Q: The target is Artemin, with this sequence: RRPQRYNDSRGCRLRTLRVKVHDLGLGYNSDEIVLFKYCSGACQRSRTNYDLTLTSLLKYKVIPHGEKVSGHPCCRPTRYEPVSFMDNQNTWQTVEKLSAAECSCI

The starting minibinder has this sequence: GLSEAEAERRQRRIIAYYKRRLREEFGGDVAEEVALLDKFLEQFKKPGDALDVENFRERLRRFARRLAAQVRRRQQ

Co-folded model of the target and the binder:
Amino acid sequence: RRPQRYNDSRGCRLRTLRVKVHDLGLGYNSDEIVLFKYCSGACQRSRTNYDLTLTSLLKYKVIPHGEKVSGHPCCRPTRYEPVSFMDNQNTWQTVEKLSAAECSCI
Amino acid sequence: GLSEAEAERRQRRIIAYYKRRLREEFGGDVAEEVALLDKFLEQFKKPGDALDVENFRERLRRFARRLAAQVRRRQQ
């Protein structure tokens, strides 16, 4: 049994998009276009003994119906980085944790 | 990829280009705008994609256009 691989070229990866600061939805008045980085892509199903056991316990209703459990890895940021820009009042603005810096299936 | 020193050297050349453009178009009444171009470089070098010279170039181009528009309005 192999550990699930992350950052596969067809799977979960970091992507870059040029976005207008206005489109960030944060209320800044700036004409800048910045790089926004996000995670996207498919994640392989996890087949650890944990996952197999969880599936069995759900199937045989040992775990209550309606309990929210995560059965599938999702492509998510594991680190974030700031995005900075000059607003229209010529003040440098830094927005912490706006962009993804690293992506993984978790 | 570019070293930090190479990226900074290219960025300074781009800054110098826009300073020259502003002075040529508007004469000597752009000292404040020239200072803002230097501030842009100083702040851009901190986090994020500092080694991405093409991203810097595009962002600076847009900023310089806004500064020029501000000067035109001031001189009307």
């Amino acid at each position: 049994r192999r550990p699930q691989r992350y950052n596969d070229s067809r799977g979960c990866r970091l992507r870059t998009l040029r976005v207008k600061v206005h489109d960030l939805g944060l209320g800044y008045n700036s004409d800048e276009i910045v790089l926004f980085k996000y995670c996207s892509g498919a994640c392989q199903r996890s087949r650890t003994n944990y996952d197999l056991t969880l599936t069995s316990l759900l199937k045989y209703k040992v775990i209550p119906h309606g309990e929210k459990v995560s059965g599938h890895p999702c492509c998510r940021p594991t680190r974030y980085e700031p995005v900075s820009f000059m607003d229209n009042q010529n003040t440098w603005q830094t927005v912490e944790k706006l962009s993804a810096a690293e992506c993984s299936c978790i | 990829g570019l070293s930090e020193a190479e990226a900074e050297r290219r960025q300074r050349r781009i800054i110098a280009y826009y300073k020259r453009r502003l002075r040529e178009e508007f004469g000597g009444d752009v000292a404040e705008e020239v200072a803002l171009l230097d501030k842009f470089l100083e702040q851009f070098k901190k986090p994020g994609d500092a080694l991405d010279v093409e991203n810097f170039r595009e962002r600076l181009r847009r900023f310089a256009r806004r500064l020029a528009a501000q000067v035109r309005r001031r001189q009307q």

A: All the structures and binding outcomes discussed here are computed predictions, not measurements.

Q: What does Arg62Pro + Gln70Asp, in the binder's third helix, do?

A: This mutant ranks lower than the starting design, which stays as the reference. Neither has a reliable placement on Artemin, so contacts cannot explain the difference. Proline tends to disrupt helices, but its effect is not separated from that of the aspartate.

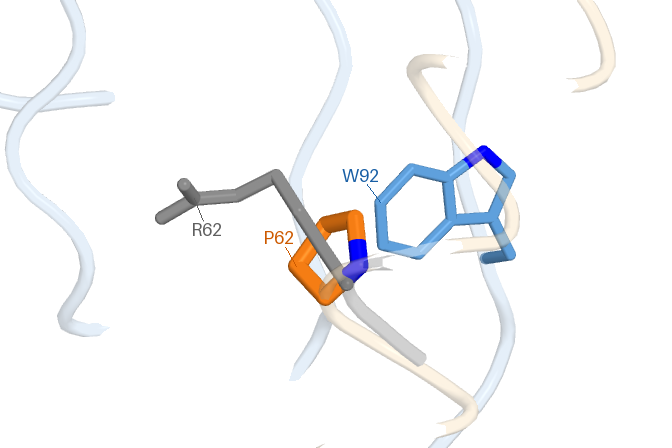
Arg62Pro and target Trp92, with the old binder laid onto the new pose; close-ups show the old side chain in gray, the new one in orange and target residues in blue. Dashes in these pictures mark polar contacts in a single prediction; the description keeps to bonds found in a majority of the models.

Q: How about Gln43Gly, in the second helix?

A: Computed binding goes up sharply, and this mutant becomes the reference. The binder now takes a well-defined position, with a backbone hydrogen bond from its Gly43 to target Trp92. Removing the glutamine side chain may help the helix settle there, though the uncertain starting pose leaves the cause open.

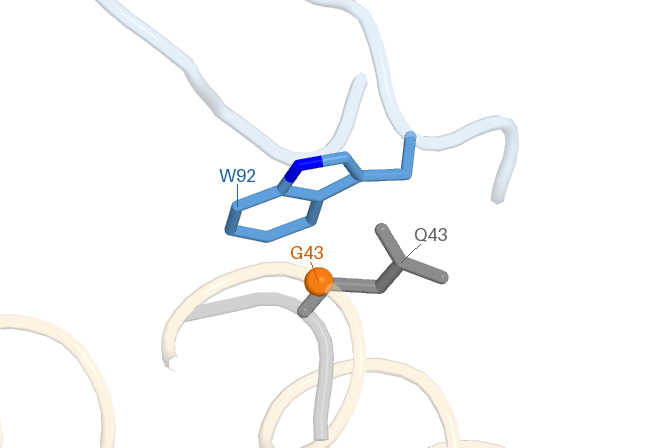
Gln43Gly, shown with target Trp92.

Q: And Phe40Tyr, in the same helix?

A: The predicted effect is positive. Binder Phe40 rests against target Glu32, Met86 and Trp92. Tyrosine preserves that packing, and its hydroxyl adds a hydrogen bond to Glu32, which probably suits a patch where a carboxylate borders nonpolar side chains. Tyr40 joins Gly43 in the reference.

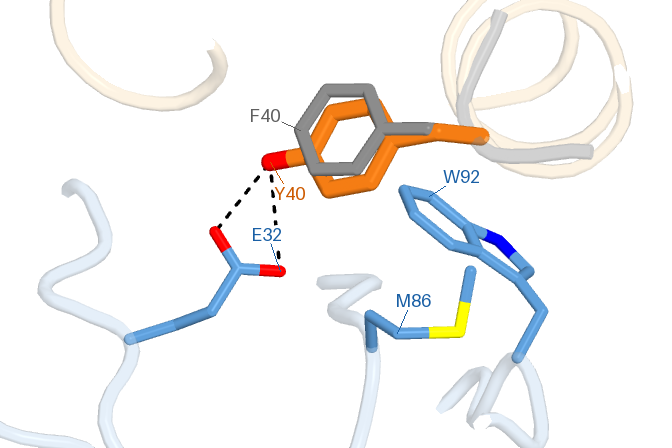
Phe40Tyr among target Glu32, Met86 and Trp92.

Q: What happens with Phe44Ile + Arg62Gln?

A: The mutant ranks far lower. In the binder's second helix, Ile44 still meets target Trp92, as phenylalanine does. In the third, Arg62 hydrogen-bonds to the backbone of target Asp31 and lies against Ile33, whereas the shorter glutamine makes no lasting contact. Binder Asp49 is also no longer near the like-charged target Glu81, but any relief is outweighed. Losing the arginine's contacts is a plausible cause, although losing the aromatic ring may matter too.

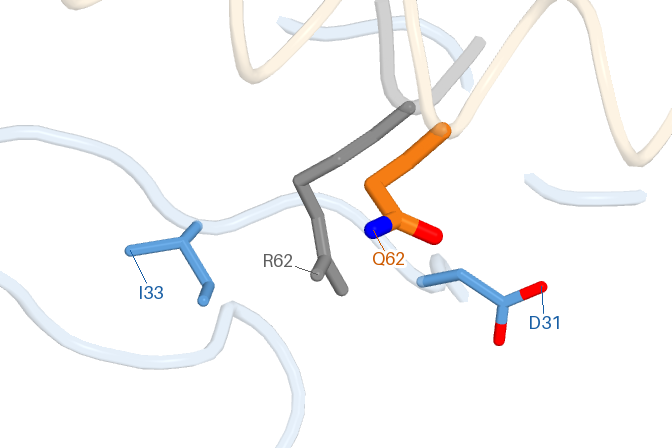
Arg62Gln with target Asp31 and Ile33.

Q: How does Leu36His + Gly43Phe compare with the reference?

A: It is predicted to weaken binding greatly. In the reference, these second-helix positions supply packing on target Asn90 and the backbone hydrogen bond to target Trp92, respectively. The mutant cannot be placed with confidence. A bulky ring at 43 might crowd the interface, or the more polar histidine might be a poor substitute for leucine; the pair does not tell us which.

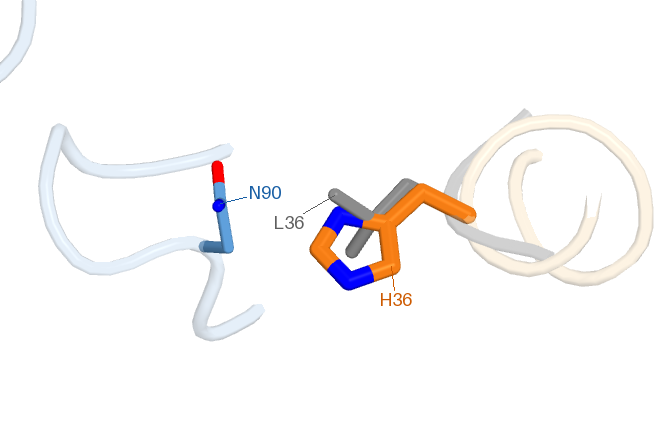
Leu36His and target Asn90, with the mutant laid onto the earlier design's pose.

Q: What about Gly43Arg + Glu58Leu?

A: Computed binding is essentially unchanged, so the reference stays. Binder Arg43 packs against target Trp92 in place of glycine's hydrogen bond. In the third helix, Leu58 leans on target Arg18, which glutamate only grazes. Binder Arg66 also gains contact with target Asn88, and binder Asp49 is no longer close to target Glu81. Position 43 can apparently hold a long side chain, at least in this pairing, so small size alone does not explain glycine's earlier gain.

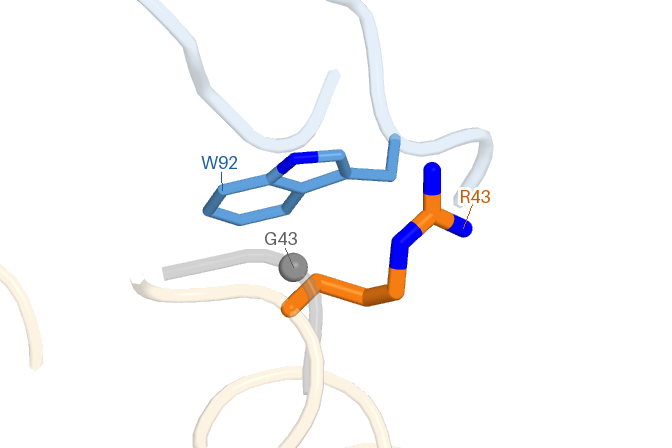
Gly43Arg beside target Trp92.

Q: Does Leu36Met change anything?

A: It ranks lower and is not kept. Both side chains sit against target Asn90, so the contacts do not explain the drop. Branched leucine may fit this spot better than the more flexible methionine.

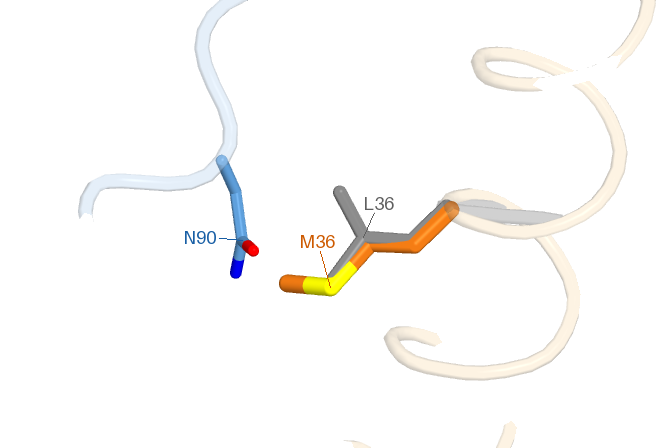
Leu36Met with target Asn90.

Q: What is predicted for Pro47Asp + Arg59Phe?

A: The effect is strongly negative. Pro47, in the loop between the binder's second and third helices, touches target Ser84. Binder Arg59, in the third helix, forms a salt bridge with target Glu32 and a hydrogen bond to the Ser84 backbone. The mutant has no dependable pose. A phenylalanine side chain can make neither polar interaction, which could account for the loss, but the loop changes at the same time.

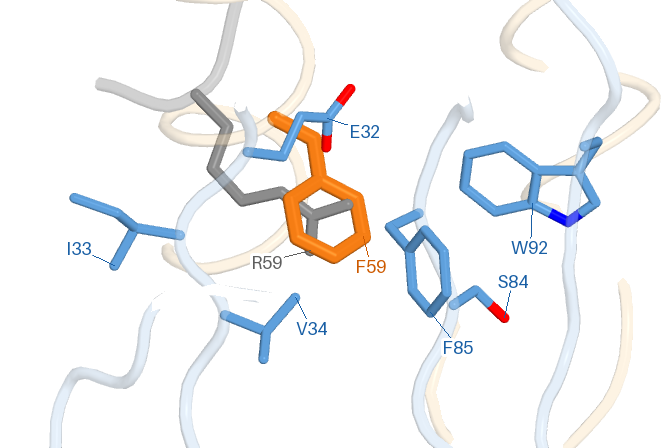
Arg59Phe with target residues including Glu32, Ser84 and Trp92.

Q: And Pro47Val by itself?

A: It ranks about level with the reference, which keeps proline. Valine, also compact and nonpolar, takes over the contact with target Ser84. The hydrogen bond from binder Gly43 to target Trp92 disappears, suggesting that neither this bond nor the proline ring is essential.

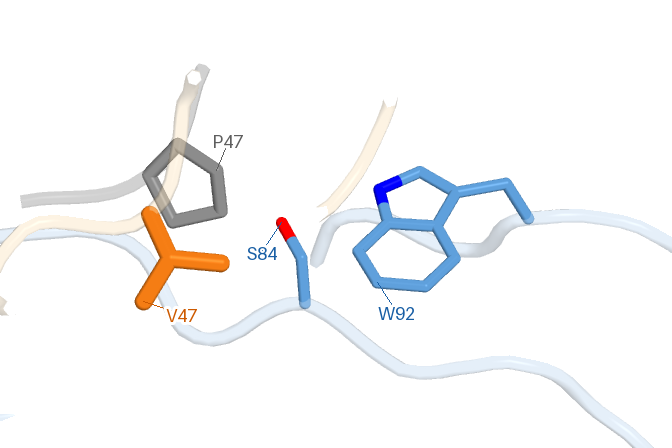
Pro47Val with target Ser84 and Trp92.

Q: How does Arg59His fare?

A: Computed binding goes down steeply, and the binder no longer has a clear placement. Histidine is shorter than arginine and mostly neutral, so it probably cannot pair with target Glu32 while reaching the backbone of target Ser84. This single mutation shows that replacing Arg59 can be enough for a large predicted loss, consistent with the double mutant containing Phe59.

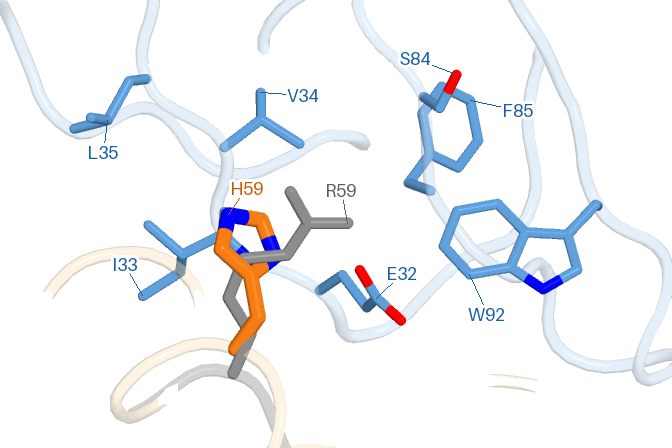
Arg59His with target residues including Glu32, Ser84 and Phe85.

Q: What does Gly48Pro + Asn55Tyr do?

A: The pair is predicted to strengthen binding, and both mutations enter the reference. In the binder's loop, Gly48 has no persistent partner, while proline rests on target Glu81 and Pro82. In the third helix, Asn55 already touches target Leu35; tyrosine covers both Val34 and Leu35 and hydrogen-bonds to the Leu35 backbone. The broader packing probably helps, though neither mutation can be credited alone. The gain comes even as binder Gly43 loses its hydrogen bond to target Trp92.

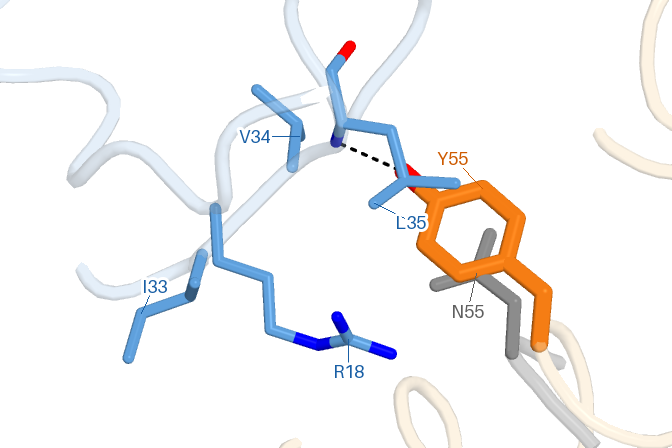
Asn55Tyr with target Arg18, Ile33, Val34 and Leu35.

Q: Where does Glu58Ile rank?

A: At about the same level, so it is not carried forward. In the current reference, binder Glu58 forms a salt bridge with target Arg18. Isoleucine finds no stable contact, and binder Tyr55 also loses its packing on target Val34. The salt bridge may be worth little overall, as often happens when water competes for the charges. That would fit the neutral result for the mutant containing Leu58.

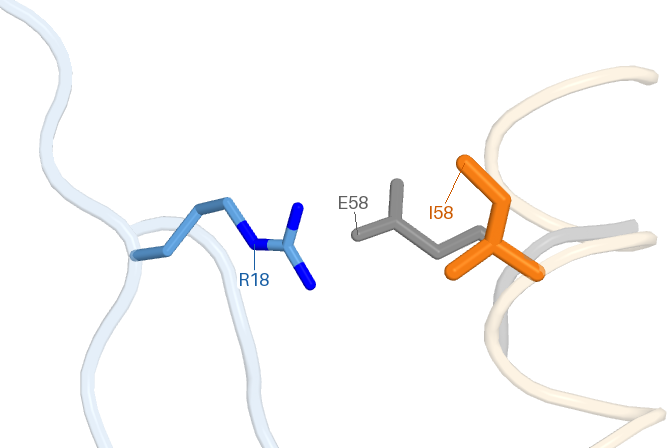
Glu58Ile with target Arg18.

Q: What about Pro47Ala + Arg66Trp?

A: The predicted effect is neutral, and the reference stands. At binder position 47, a glancing contact with target Pro82 gives way to an equally faint one with Ser84. Arg66, in the binder's third helix, hydrogen-bonds to target Asn88, Asn90 and the backbone of Asp87. Tryptophan instead hydrogen-bonds to target Asp31 and lies against Asp31 and Asn88. Binder Tyr55 again loses contact with target Val34. The new interactions may roughly make up for the old ones.

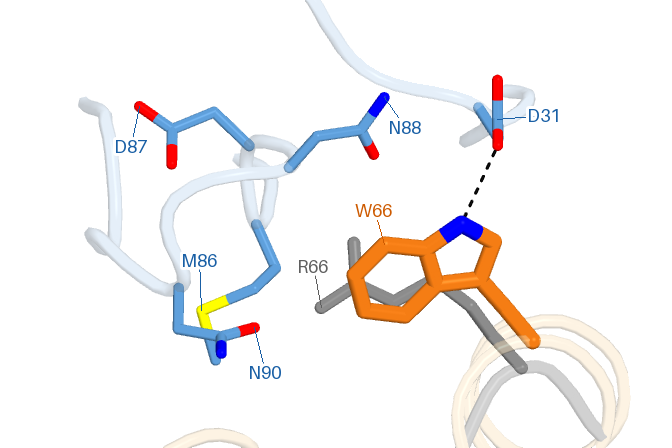
Arg66Trp with target Asp31, Met86, Asp87, Asn88 and Asn90.

Q: How does Tyr40Lys compare?

A: It ranks much lower. Binder Tyr40 hydrogen-bonds to target Glu32 and fits against Glu32, Met86 and Trp92, but with lysine no convincing bound arrangement emerges. Although lysine could in principle pair with the glutamate, it lacks the flat ring shared by phenylalanine and tyrosine. This patch seems to need aromatic packing more than an opposite charge.

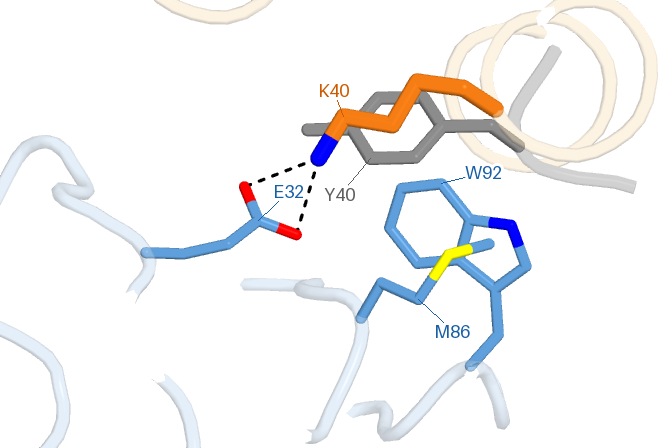
Tyr40Lys with target Glu32, Met86 and Trp92.

Q: And Phe44Tyr?

A: Computed binding hardly moves, and the reference keeps Phe44. Phenylalanine packs against target Trp92, while tyrosine only brushes it. Unlike at binder position 40, the added hydroxyl gains no hydrogen bond to the target, and the looser contact appears to cost little.

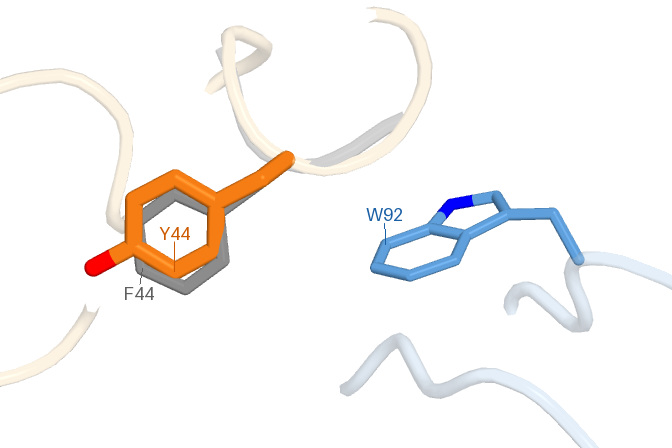
Phe44Tyr beside target Trp92.

Q: What is the effect of Phe63Ile, in the third helix?

A: It is predicted to weaken binding. Binder Phe63 lies against target Met86, whereas isoleucine contacts target Glu32 instead. Trading an aromatic contact with methionine for a nonpolar side chain beside a charged residue is probably unfavorable, and new packing between binder Arg66 and target Asn88 does not make up the difference.

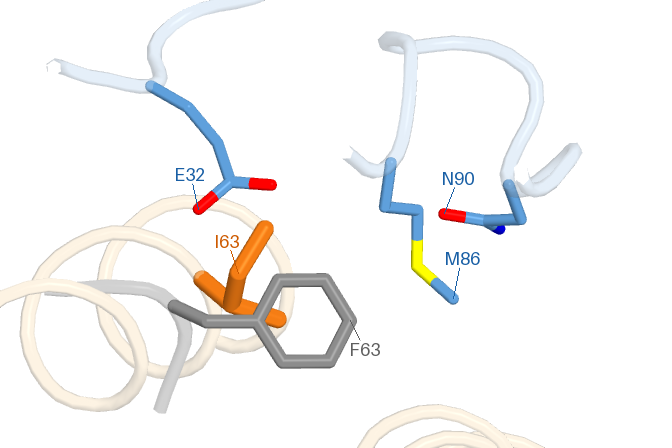
Phe63Ile with target Glu32, Met86 and Asn90.

Q: Which design comes out best overall?

A: The reference carrying Phe40Tyr + Gln43Gly + Gly48Pro + Asn55Tyr. It ranks far higher than the start and has a confidently predicted interface. Its sequence is: GLSEAEAERRQRRIIAYYKRRLREEFGGDVAEEVALLDKYLEGFKKPPDALDVEYFRERLRRFARRLAAQVRRRQQ

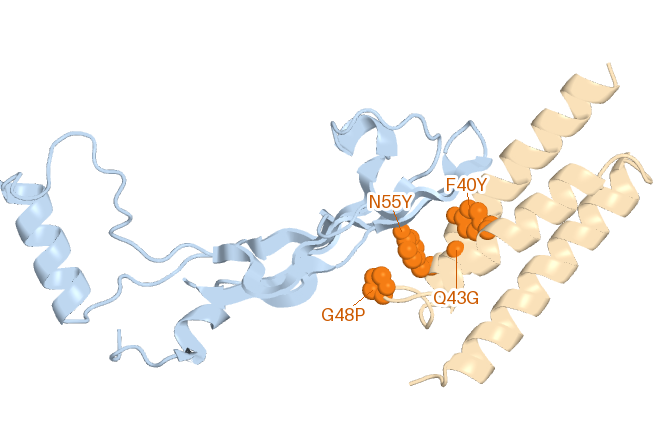
The whole final complex, with Artemin in pale blue, the binder in pale orange and the side chains that differ from the start as orange spheres.

Q: So what does Artemin want from a binder?

A: The predictions favor aromatic packing around the target's strand residues Met86 and Trp92, together with polar partners for its Glu32. The clearest preferences on the binder are tyrosine at 40, offering both a ring and a hydroxyl, and arginine at 59, linking target Glu32 to the Ser84 backbone. Phenylalanine is preferred to isoleucine at binder position 63, leucine to methionine at 36, and glycine strongly to glutamine at 43, although arginine there is tolerated alongside Leu58.

On the evidence of paired mutations, the predictions also favor binder Pro48 with Tyr55, which broaden the packing on the target at Glu81 and Pro82 and at Val34 and Leu35, and they support keeping binder Arg62. There is more freedom at binder positions 47, 58 and 66, and either phenylalanine or tyrosine serves at 44. Above all, they argue against giving up the ring at 40 for a charge, or replacing the long, positively charged side chain at 59.